Interviewer: The target is a MIF4G domain-containing protein from flowering plants, possibly just one domain of it, and the binder is a nanobody.

Target: MTAPEQEAERRDKERMVKLRTLGNIRLIGELLKQKMVPEKIVHHIVQVLLGPDDKACPAEENVEAICQFFNTIGKQLDESPKSRRINDAYFNRLKELTSNPQLAPRLRFMVQDVLDLRTSNWVPRREEVICLLLNILL

Starting binder: QWQLVESGGGLVQAGGSLRLSCTASGFTVSTAYVGWYRQTAGNEREWVAFIFSDGPPDYADSVKGRFTISRDNAKNTVYLQMNSLKPEDTAVYYCAAFTIGIYGASWGQGTPVTVSS

A model of the two together, with the target as the first chain:
């Protein structure tokens, strides 16, 4: 196997690992919605993905996983009074990531999309446009 | 392959105690979120207790003060100590482990517990 072929195979393996990890994150979030895991598991996962050092930029795969996780469970966290205050702290840190030059632009946009989702009370952008169109029709 | 094996179920009188075991192979329980679940006939599986990493255990309200979850890392085993058992605790008990990495979720086959009145 040539060096380019070895590099291509390694990239494919890394992509499969990433897809499996994101799928597992979504699964855990769906279990929370069904009350099959306690809320503090969700907080532990977010804290692990963000890392212990508030000043360090999380790894790119962790940022992507965080964004997917909040798309799945962010609404539920905001509806729980005790979790909402903790969620505020998470989103303050996410806001700082949107301007962090260590993070690739694609990932900064993904984080901004999650911030916008929370601001719109967890109404996805497509549904928001549909709701605006319906309101225009009178 | 990831495997979880539950044991320790059986028949016990109300007020009695049982200790369930969940032994893992293929992964390390200290790196996973490990929970006990139970299912009664005709009902959905419900969460009972969780243990993970360095966090304190968590319990469903229906078992708080009666059940204790613990972990023995040397044996790669998670335990559920069930005290003051009631007929309502009669169920098939399942162990489950979850990770955020590539390993995902794993379930045991279940161990039946019957609490007679």
């Amino acid at each position: 196997m040539t060096a380019p072929e070895q590099e291509a195979e390694r990239r494919d393996k890394e992509r499969m690992v990433k897809l499996r990890t994101l799928g597992n994150i979504r699964l855990i979030g769906e279990l929370l919605k069904q009350k099959m895991v306690p809320e503090k598991i969700v907080h532990h996962i977010v804290q692990v993905l963000l890392g212990p050092d508030d000043k360090a930029c999380p790894a790119e795969e962790n940022v992507e996983a965080i964004c997917q996780f909040f798309n799945t469970i962010g609404k539920q966290l905001d509806e729980s009074p005790k979790s909402r205050r903790i969620n505020d702290a998470y989103f303050n840190r996410l806001k700082e990531l949107t301007s962090n030059p260590q993070l690739a632009p694609r990932l900064r946009f993904m984080v901004q999309d999650v911030l916008d989702l929370r601001t719109s009370n967890w109404v996805p952008r497509r549904e928001e446009v549909i709701c605006l169109l319906l309101n225009i029709l009178l | 392959q990831w495997q979880l094996v539950e044991s320790g179920g059986g028949l016990v009188q109300a007020g009695g105690s049982l200790r369930l075991s969940c032994t893992a192979s293929g992964f390390t329980v200290s790196t996973a979120y490990v929970g006990w679940y139970r299912q009664t006939a005709g009902n959905e599986r419900e969460w009972v207790a969780f243990i993970f990493s360095d966090g304190p255990p968590d319990y469903a309200d229906s078992v708080k003060g009666r059940f204790t979850i613990s972990r023995d890392n040397a044996k790669n085993t998670v335990y559920l100590q069930m005290n003051s058992l009631k007929p309502e605790d009669t169920a098939v008990y399942y162990c489950a482990a979850f990770t955020i990495g590539i390993y995902g979720a794993s379930w045991g086959q279940g161990t039946p517990v019957t609490v007679s009145s």

Where is the site?

Designer: It spans target helices carrying Asn24, Ile25, Ile28, Lys40, Ile41, His44 and Ile45, and a loop carrying Met36, Val37 and Pro38. Numbering is sequential along each chain. All structures and binding effects here are computed, not measured.

Interviewer: The baseline is always the best design so far. Binder Tyr33 in CDR1 lies against target Ile41, His44 and Ile45 and hydrogen-bonds to His44, while binder Pro57 in CDR2 grazes target Lys40. Would Tyr33 to Met with Pro57 to Gln bind any differently?

Designer: Yes, it is predicted to bind more weakly. No reliable pose emerges. Losing the ring and its hydrogen bond may be responsible, but neither change is isolated.

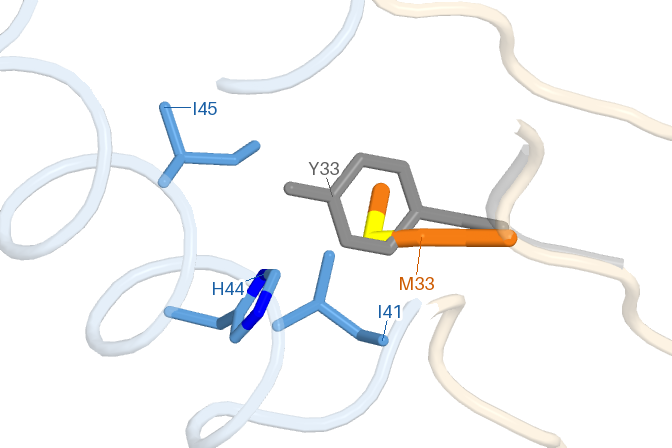
Tyr33 to Met on the earlier pose near Ile41, His44 and Ile45, with the old side chain gray, the new orange and target residues blue. In every panel, a dashed line is a polar contact in that particular model; the text follows the consensus of the predictions, so the two can differ.

Interviewer: Binder Asp54 in CDR2 brushes target His44, and binder Phe98 in CDR3 rests on target Leu31. What would you expect from Asp54 to Tyr with Phe98 to Gln?

Designer: Probably weaker binding, with no trustworthy placement predicted. Polar glutamine may suit the leucine poorly, though the added tyrosine could also interfere.

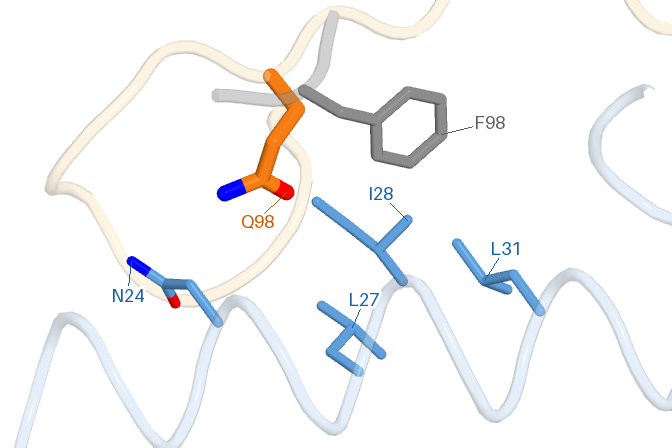
Phe98 to Gln on the earlier pose, near target Asn24, Leu27, Ile28 and Leu31.

Interviewer: Characterise the effect of Tyr33 to Asp alone, replacing the ring against target Ile41, His44 and Ile45.

Designer: Very unfavourable: predicted binding suffers greatly, and the pose is uncertain. A short, charged side chain probably cannot cover those isoleucines and is costly to bury.

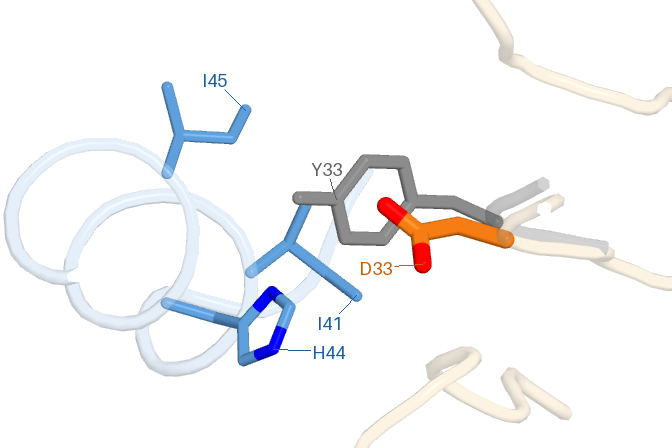
Tyr33 to Asp on the earlier pose, near target Ile41, His44 and Ile45.

Interviewer: Binder Phe50 in CDR2 covers target Val37, Pro38 and Ile41, and binder Tyr103 in CDR3 skims target Asn24. Would Phe50 to Tyr with Tyr103 to Phe alter binding?

Designer: Yes, modelled binding weakens. There is no dependable pose to explain it, but a hydroxyl at position 50 might sit badly on that nonpolar patch.

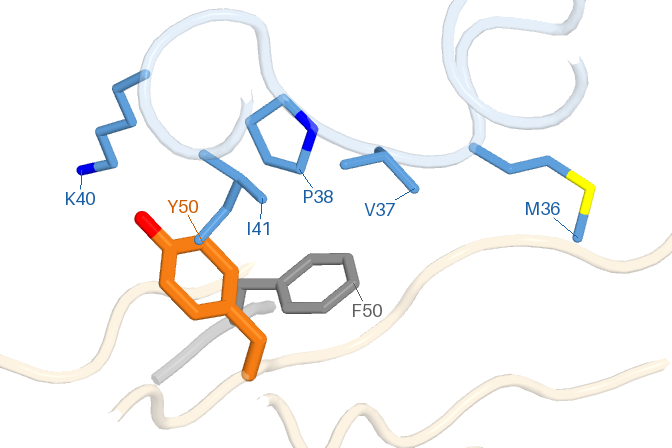
Phe50 to Tyr beside target Val37, Pro38 and Ile41.

Interviewer: Binder Gly104 in CDR3 only just reaches target Asn24. What should Gly104 to Asn do?

Designer: I expect it to weaken binding greatly. The binder's placement becomes unclear. Glycine may allow a backbone shape that this version of the loop needs, since its faint contact explains little.

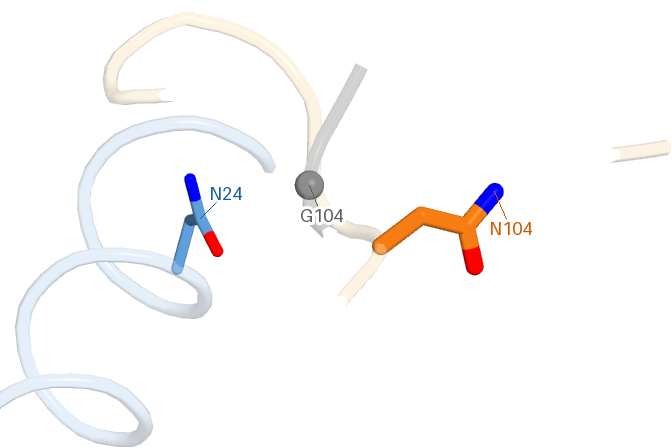
Gly104 to Asn beside target Asn24.

Interviewer: Binder Phe52 in CDR2 contacts target Lys40, Ile41 and His44, and the backbone of binder Gly101 in CDR3 hydrogen-bonds to target Asn24. How would you characterise Phe52 to Tyr with Gly101 to Arg?

Designer: Favourable: predicted binding improves, making this the baseline. Tyr52 lies against Ile41 and His44 and hydrogen-bonds to the Ile41 backbone. Arg101 merely grazes target Thr21 and Asn24, while binder Phe98 gains contact with target Val37 and Ile41. The hydroxyl or the resettled CDR3 could be helping.

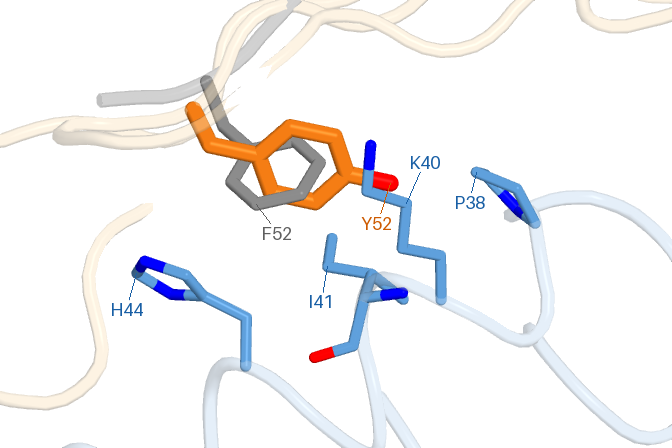
Phe52 to Tyr beside target Pro38, Lys40, Ile41 and His44.

Interviewer: Binder Ile102 in CDR3 now hydrogen-bonds through its backbone to target Asn24. Would Ile102 to Arg bind differently from the baseline?

Designer: Yes, more strongly in the prediction, so the change is kept. The backbone bond persists, leaving the gain unexplained by contacts. Arginine may simply suit an exposed position better than isoleucine.

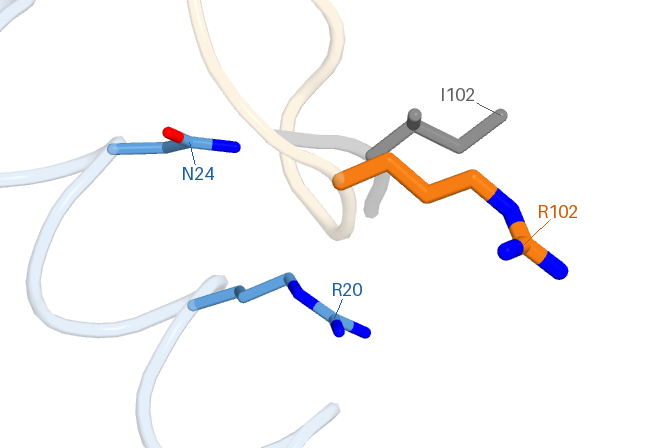
Ile102 to Arg beside target Arg20 and Asn24.

Interviewer: Binder Ser53 in CDR2 has no lasting target contact, and binder Tyr103 brushes target Arg20 and Asn24. What do you expect from Ser53 to Gly with Tyr103 to Ala?

Designer: Stronger predicted binding, and both changes join the baseline. Gly53 skims target His44, and Ala103 skims Asn24. Binder Trp47 gains contact with target Val37, and binder Ile100 with target Ile25, although binder Asp54 loses a hydrogen bond to His44. Smaller residues may let their neighbours settle closer.

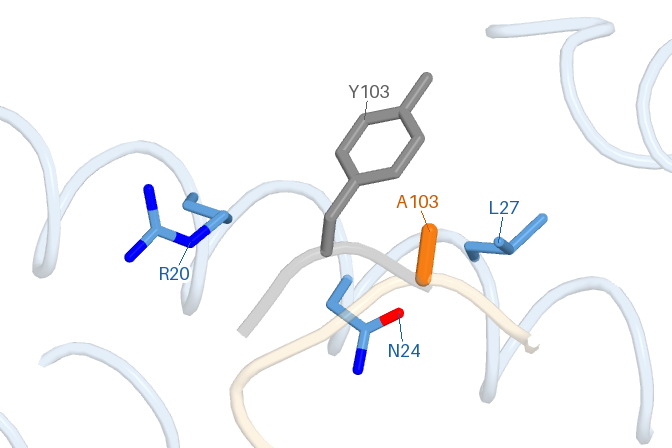
Tyr103 to Ala beside target Arg20, Asn24 and Leu27.

Interviewer: Binder Phe98 now covers target Ile28, Val37 and Ile41. Its CDR3 neighbour Ile100 meets target Ile25, Ile45 and Val48, with a backbone hydrogen bond to Asn24. Characterise Phe98 to Thr with Ile100 to Leu.

Designer: Very unfavourable: computed binding falls sharply, without a credible pose. Threonine probably leaves a hydrophobic gap, and leucine's different branching may also fit poorly.

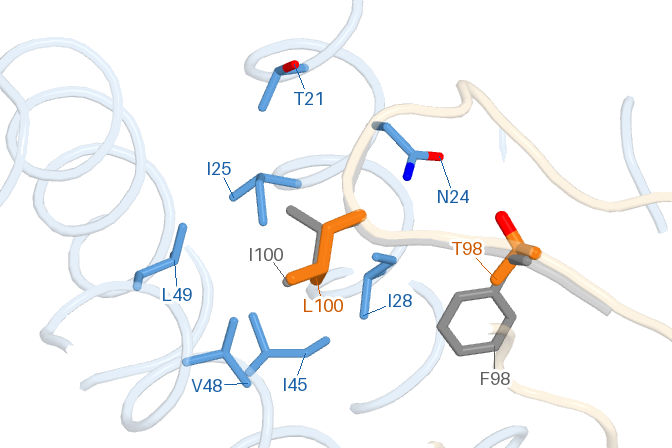
Phe98 to Thr and Ile100 to Leu on the earlier pose, near target Ile25, Ile28, Ile45 and Val48.

Interviewer: Binder Tyr33 still meets target Ile41, His44 and Ile45, and binder Thr99 in CDR3 makes a backbone hydrogen bond to target Asn24. Would Tyr33 to Leu with Thr99 to Phe make a difference?

Designer: Yes, predicted binding is far weaker. The pose shifts: Leu33 meets target Ile28 and Ile41, and Phe99 only grazes Asn24, Ile25 and Ile28. Binder framework Glu44 gains salt bridges to target Arg11 and Arg15, but these apparently cannot offset the lost hydrogen bonds and reduced packing by binder Tyr52 and Phe98.

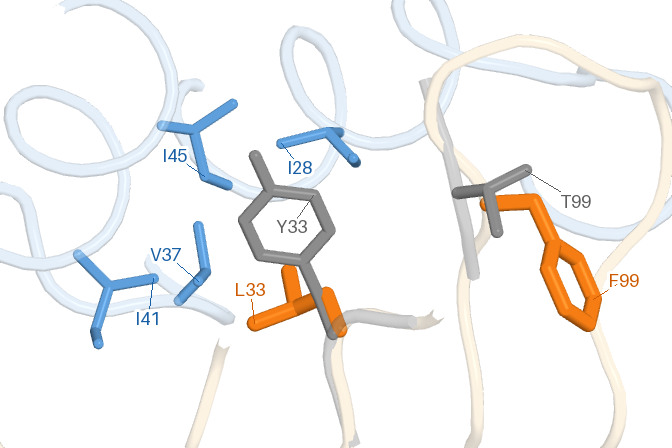
Tyr33 to Leu and Thr99 to Phe, with the old binder laid onto the new pose, near target Ile28, Val37, Ile41 and Ile45.

Interviewer: Target Asn24 hydrogen-bonds to the backbone of binder Arg102 and lightly touches binder Gly104. What would Arg102 to Gln with Gly104 to His do?

Designer: Probably nothing: predicted binding is about the same, so the baseline stays. Gln102 just brushes Asn24, His104 makes no stable contact, and binder Ile100 loses target Ile25. Glycine at 104 therefore seems dispensable in this version of the loop.

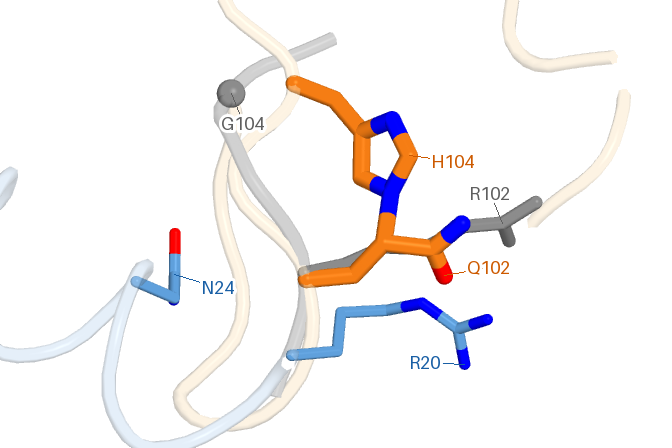
Arg102 to Gln and Gly104 to His beside target Arg20 and Asn24.

Interviewer: Binder Gly53 skims target His44, while binder Asp58 in CDR2 rests on target Pro38 and Lys40, forming a salt bridge with the lysine. Characterise Gly53 to Ser with Asp58 to Trp.

Designer: Strongly unfavourable for modelled binding. Ser53 has no lasting contact. Trp58 spreads over target Lys40, Ile41 and His44, while binder Tyr52 and Phe98 lose Ile41. Tryptophan gives up the charge pairing and may displace better-placed rings.

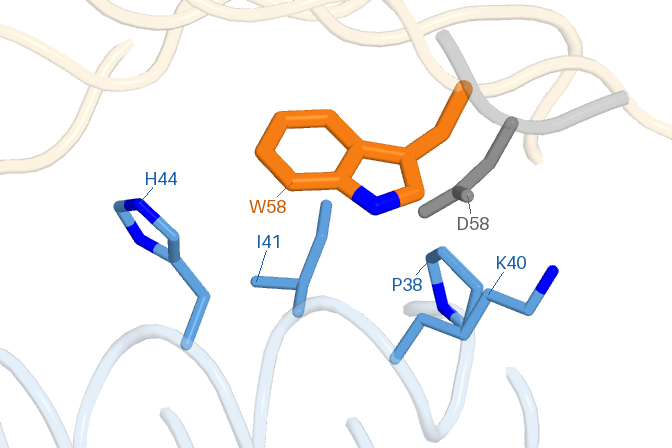
Asp58 to Trp beside target Pro38, Lys40, Ile41 and His44.

Interviewer: With binder Gly53 beside target His44 and binder Arg102 bonded to target Asn24, would Gly53 to Glu with Arg102 to His bind differently?

Designer: Yes, it is expected to bind more weakly. Glu53 finds no steady partner, and His102 keeps the backbone bond. Binder Tyr52 trades His44 for target Lys40, and binder Asp54 regains its hydrogen bond to His44. CDR2 may sit less well without glycine, though histidine could contribute.

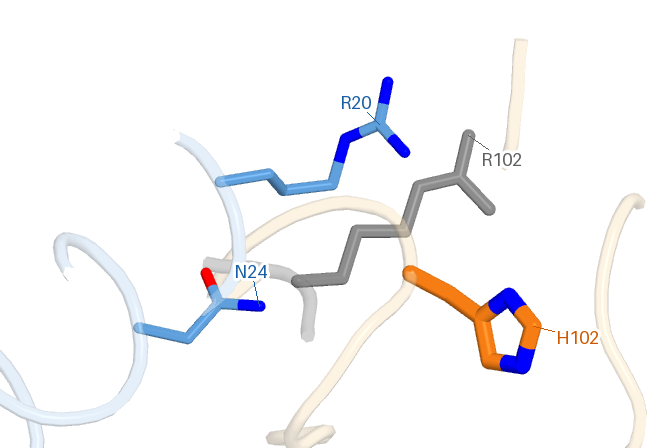
Arg102 to His beside target Arg20 and Asn24.

Interviewer: What do you expect from Tyr33 to Ile alone, given the tyrosine's packing and hydrogen bond to target His44?

Designer: Much weaker predicted binding. Ile33 keeps target Ile41 and Ile45 but misses His44. Binder Trp47 and Phe98 lose target Val37, Phe98 picks up target Leu31, and binder Asp58 loses target Pro38. Hydrophobicity alone seems insufficient here.

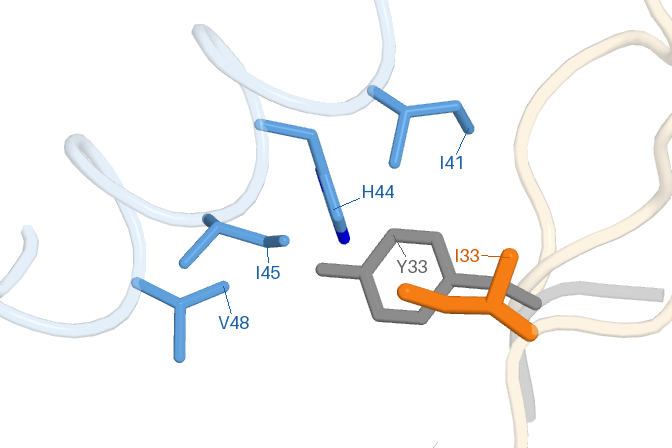
Tyr33 to Ile beside target Ile41, His44, Ile45 and Val48.

Interviewer: Binder Tyr33 and Tyr52 both lie against target Ile41 and His44. Characterise Tyr33 to Leu with Tyr52 to Phe.

Designer: Very unfavourable: computed binding drops steeply, and no pose is convincing. That fits the other replacements of Tyr33, although removing the hydroxyl at 52 may add to the cost.

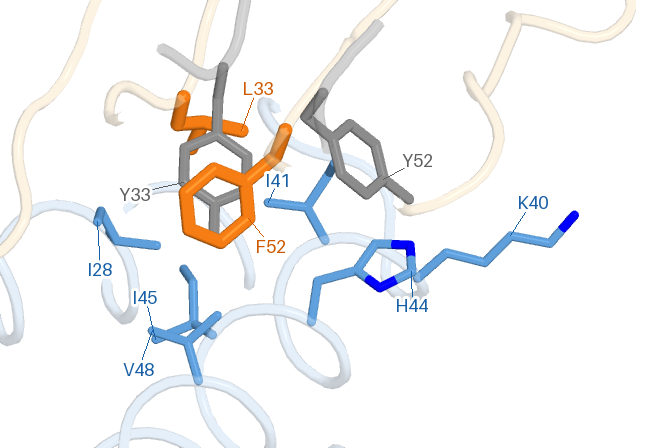
Tyr33 to Leu and Tyr52 to Phe beside target Lys40, Ile41, His44 and Ile45.

Interviewer: Binder Asp58 pairs with target Lys40, while binder Arg101 grazes target Val17, Arg20, Thr21 and Asn24. Would Asp58 to Met with Arg101 to Asn alter binding?

Designer: Yes, it is predicted to be far weaker. Met58 contacts target Pro38, Lys40 and Ile41, Asn101 rests on Thr21, and binder Trp47 loses target Val37. The missing salt bridge is again a plausible cause, though no design changes Asp58 alone.

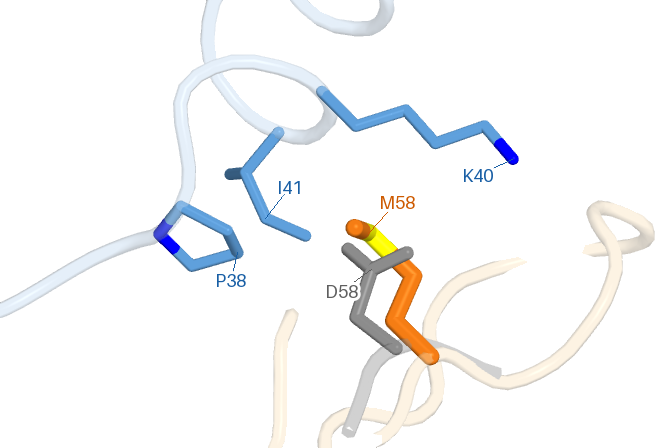
Asp58 to Met beside target Pro38, Lys40 and Ile41.

Interviewer: Which design is best overall?

Designer: The one combining Phe52 to Tyr, Ser53 to Gly, Gly101 to Arg, Ile102 to Arg and Tyr103 to Ala. It is predicted to bind far better than the start, with a confidently modelled interface.

Its sequence is: QWQLVESGGGLVQAGGSLRLSCTASGFTVSTAYVGWYRQTAGNEREWVAFIYGDGPPDYADSVKGRFTISRDNAKNTVYLQMNSLKPEDTAVYYCAAFTIRRAGASWGQGTPVTVSS

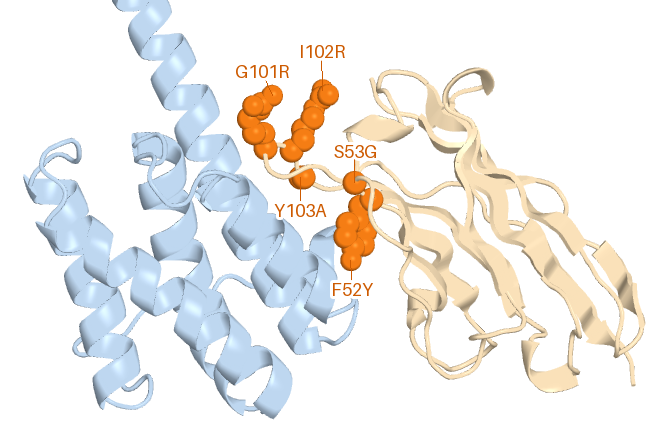
The whole final complex, with the target pale blue, the binder pale orange and side chains that differ from the start as orange spheres.

Interviewer: What does this target want from a binder?

Designer: The predictions favour aromatic cover for its hydrophobic surface. The clearest case is binder Tyr33, which spans target Ile41 and Ile45 while hydrogen-bonding to His44. Binder Phe50, Tyr52 and Phe98 also gather around Ile41, and Ile100 reaches target Ile25, Ile45 and Val48. Framework Tyr37 and Trp47, never varied, hold the target loop around Met36.

At the edges, they favour an acidic binder residue at 58 facing target Lys40, and backbone hydrogen bonds from binder positions 99, 100 and 102 to target Asn24. Arginine suits 102, and small residues at 53 and 103 do well together. They disfavour aliphatic or acidic replacements for Tyr33 and, judging from paired changes, polar residues at 98 or hydrophobic bulk at 58.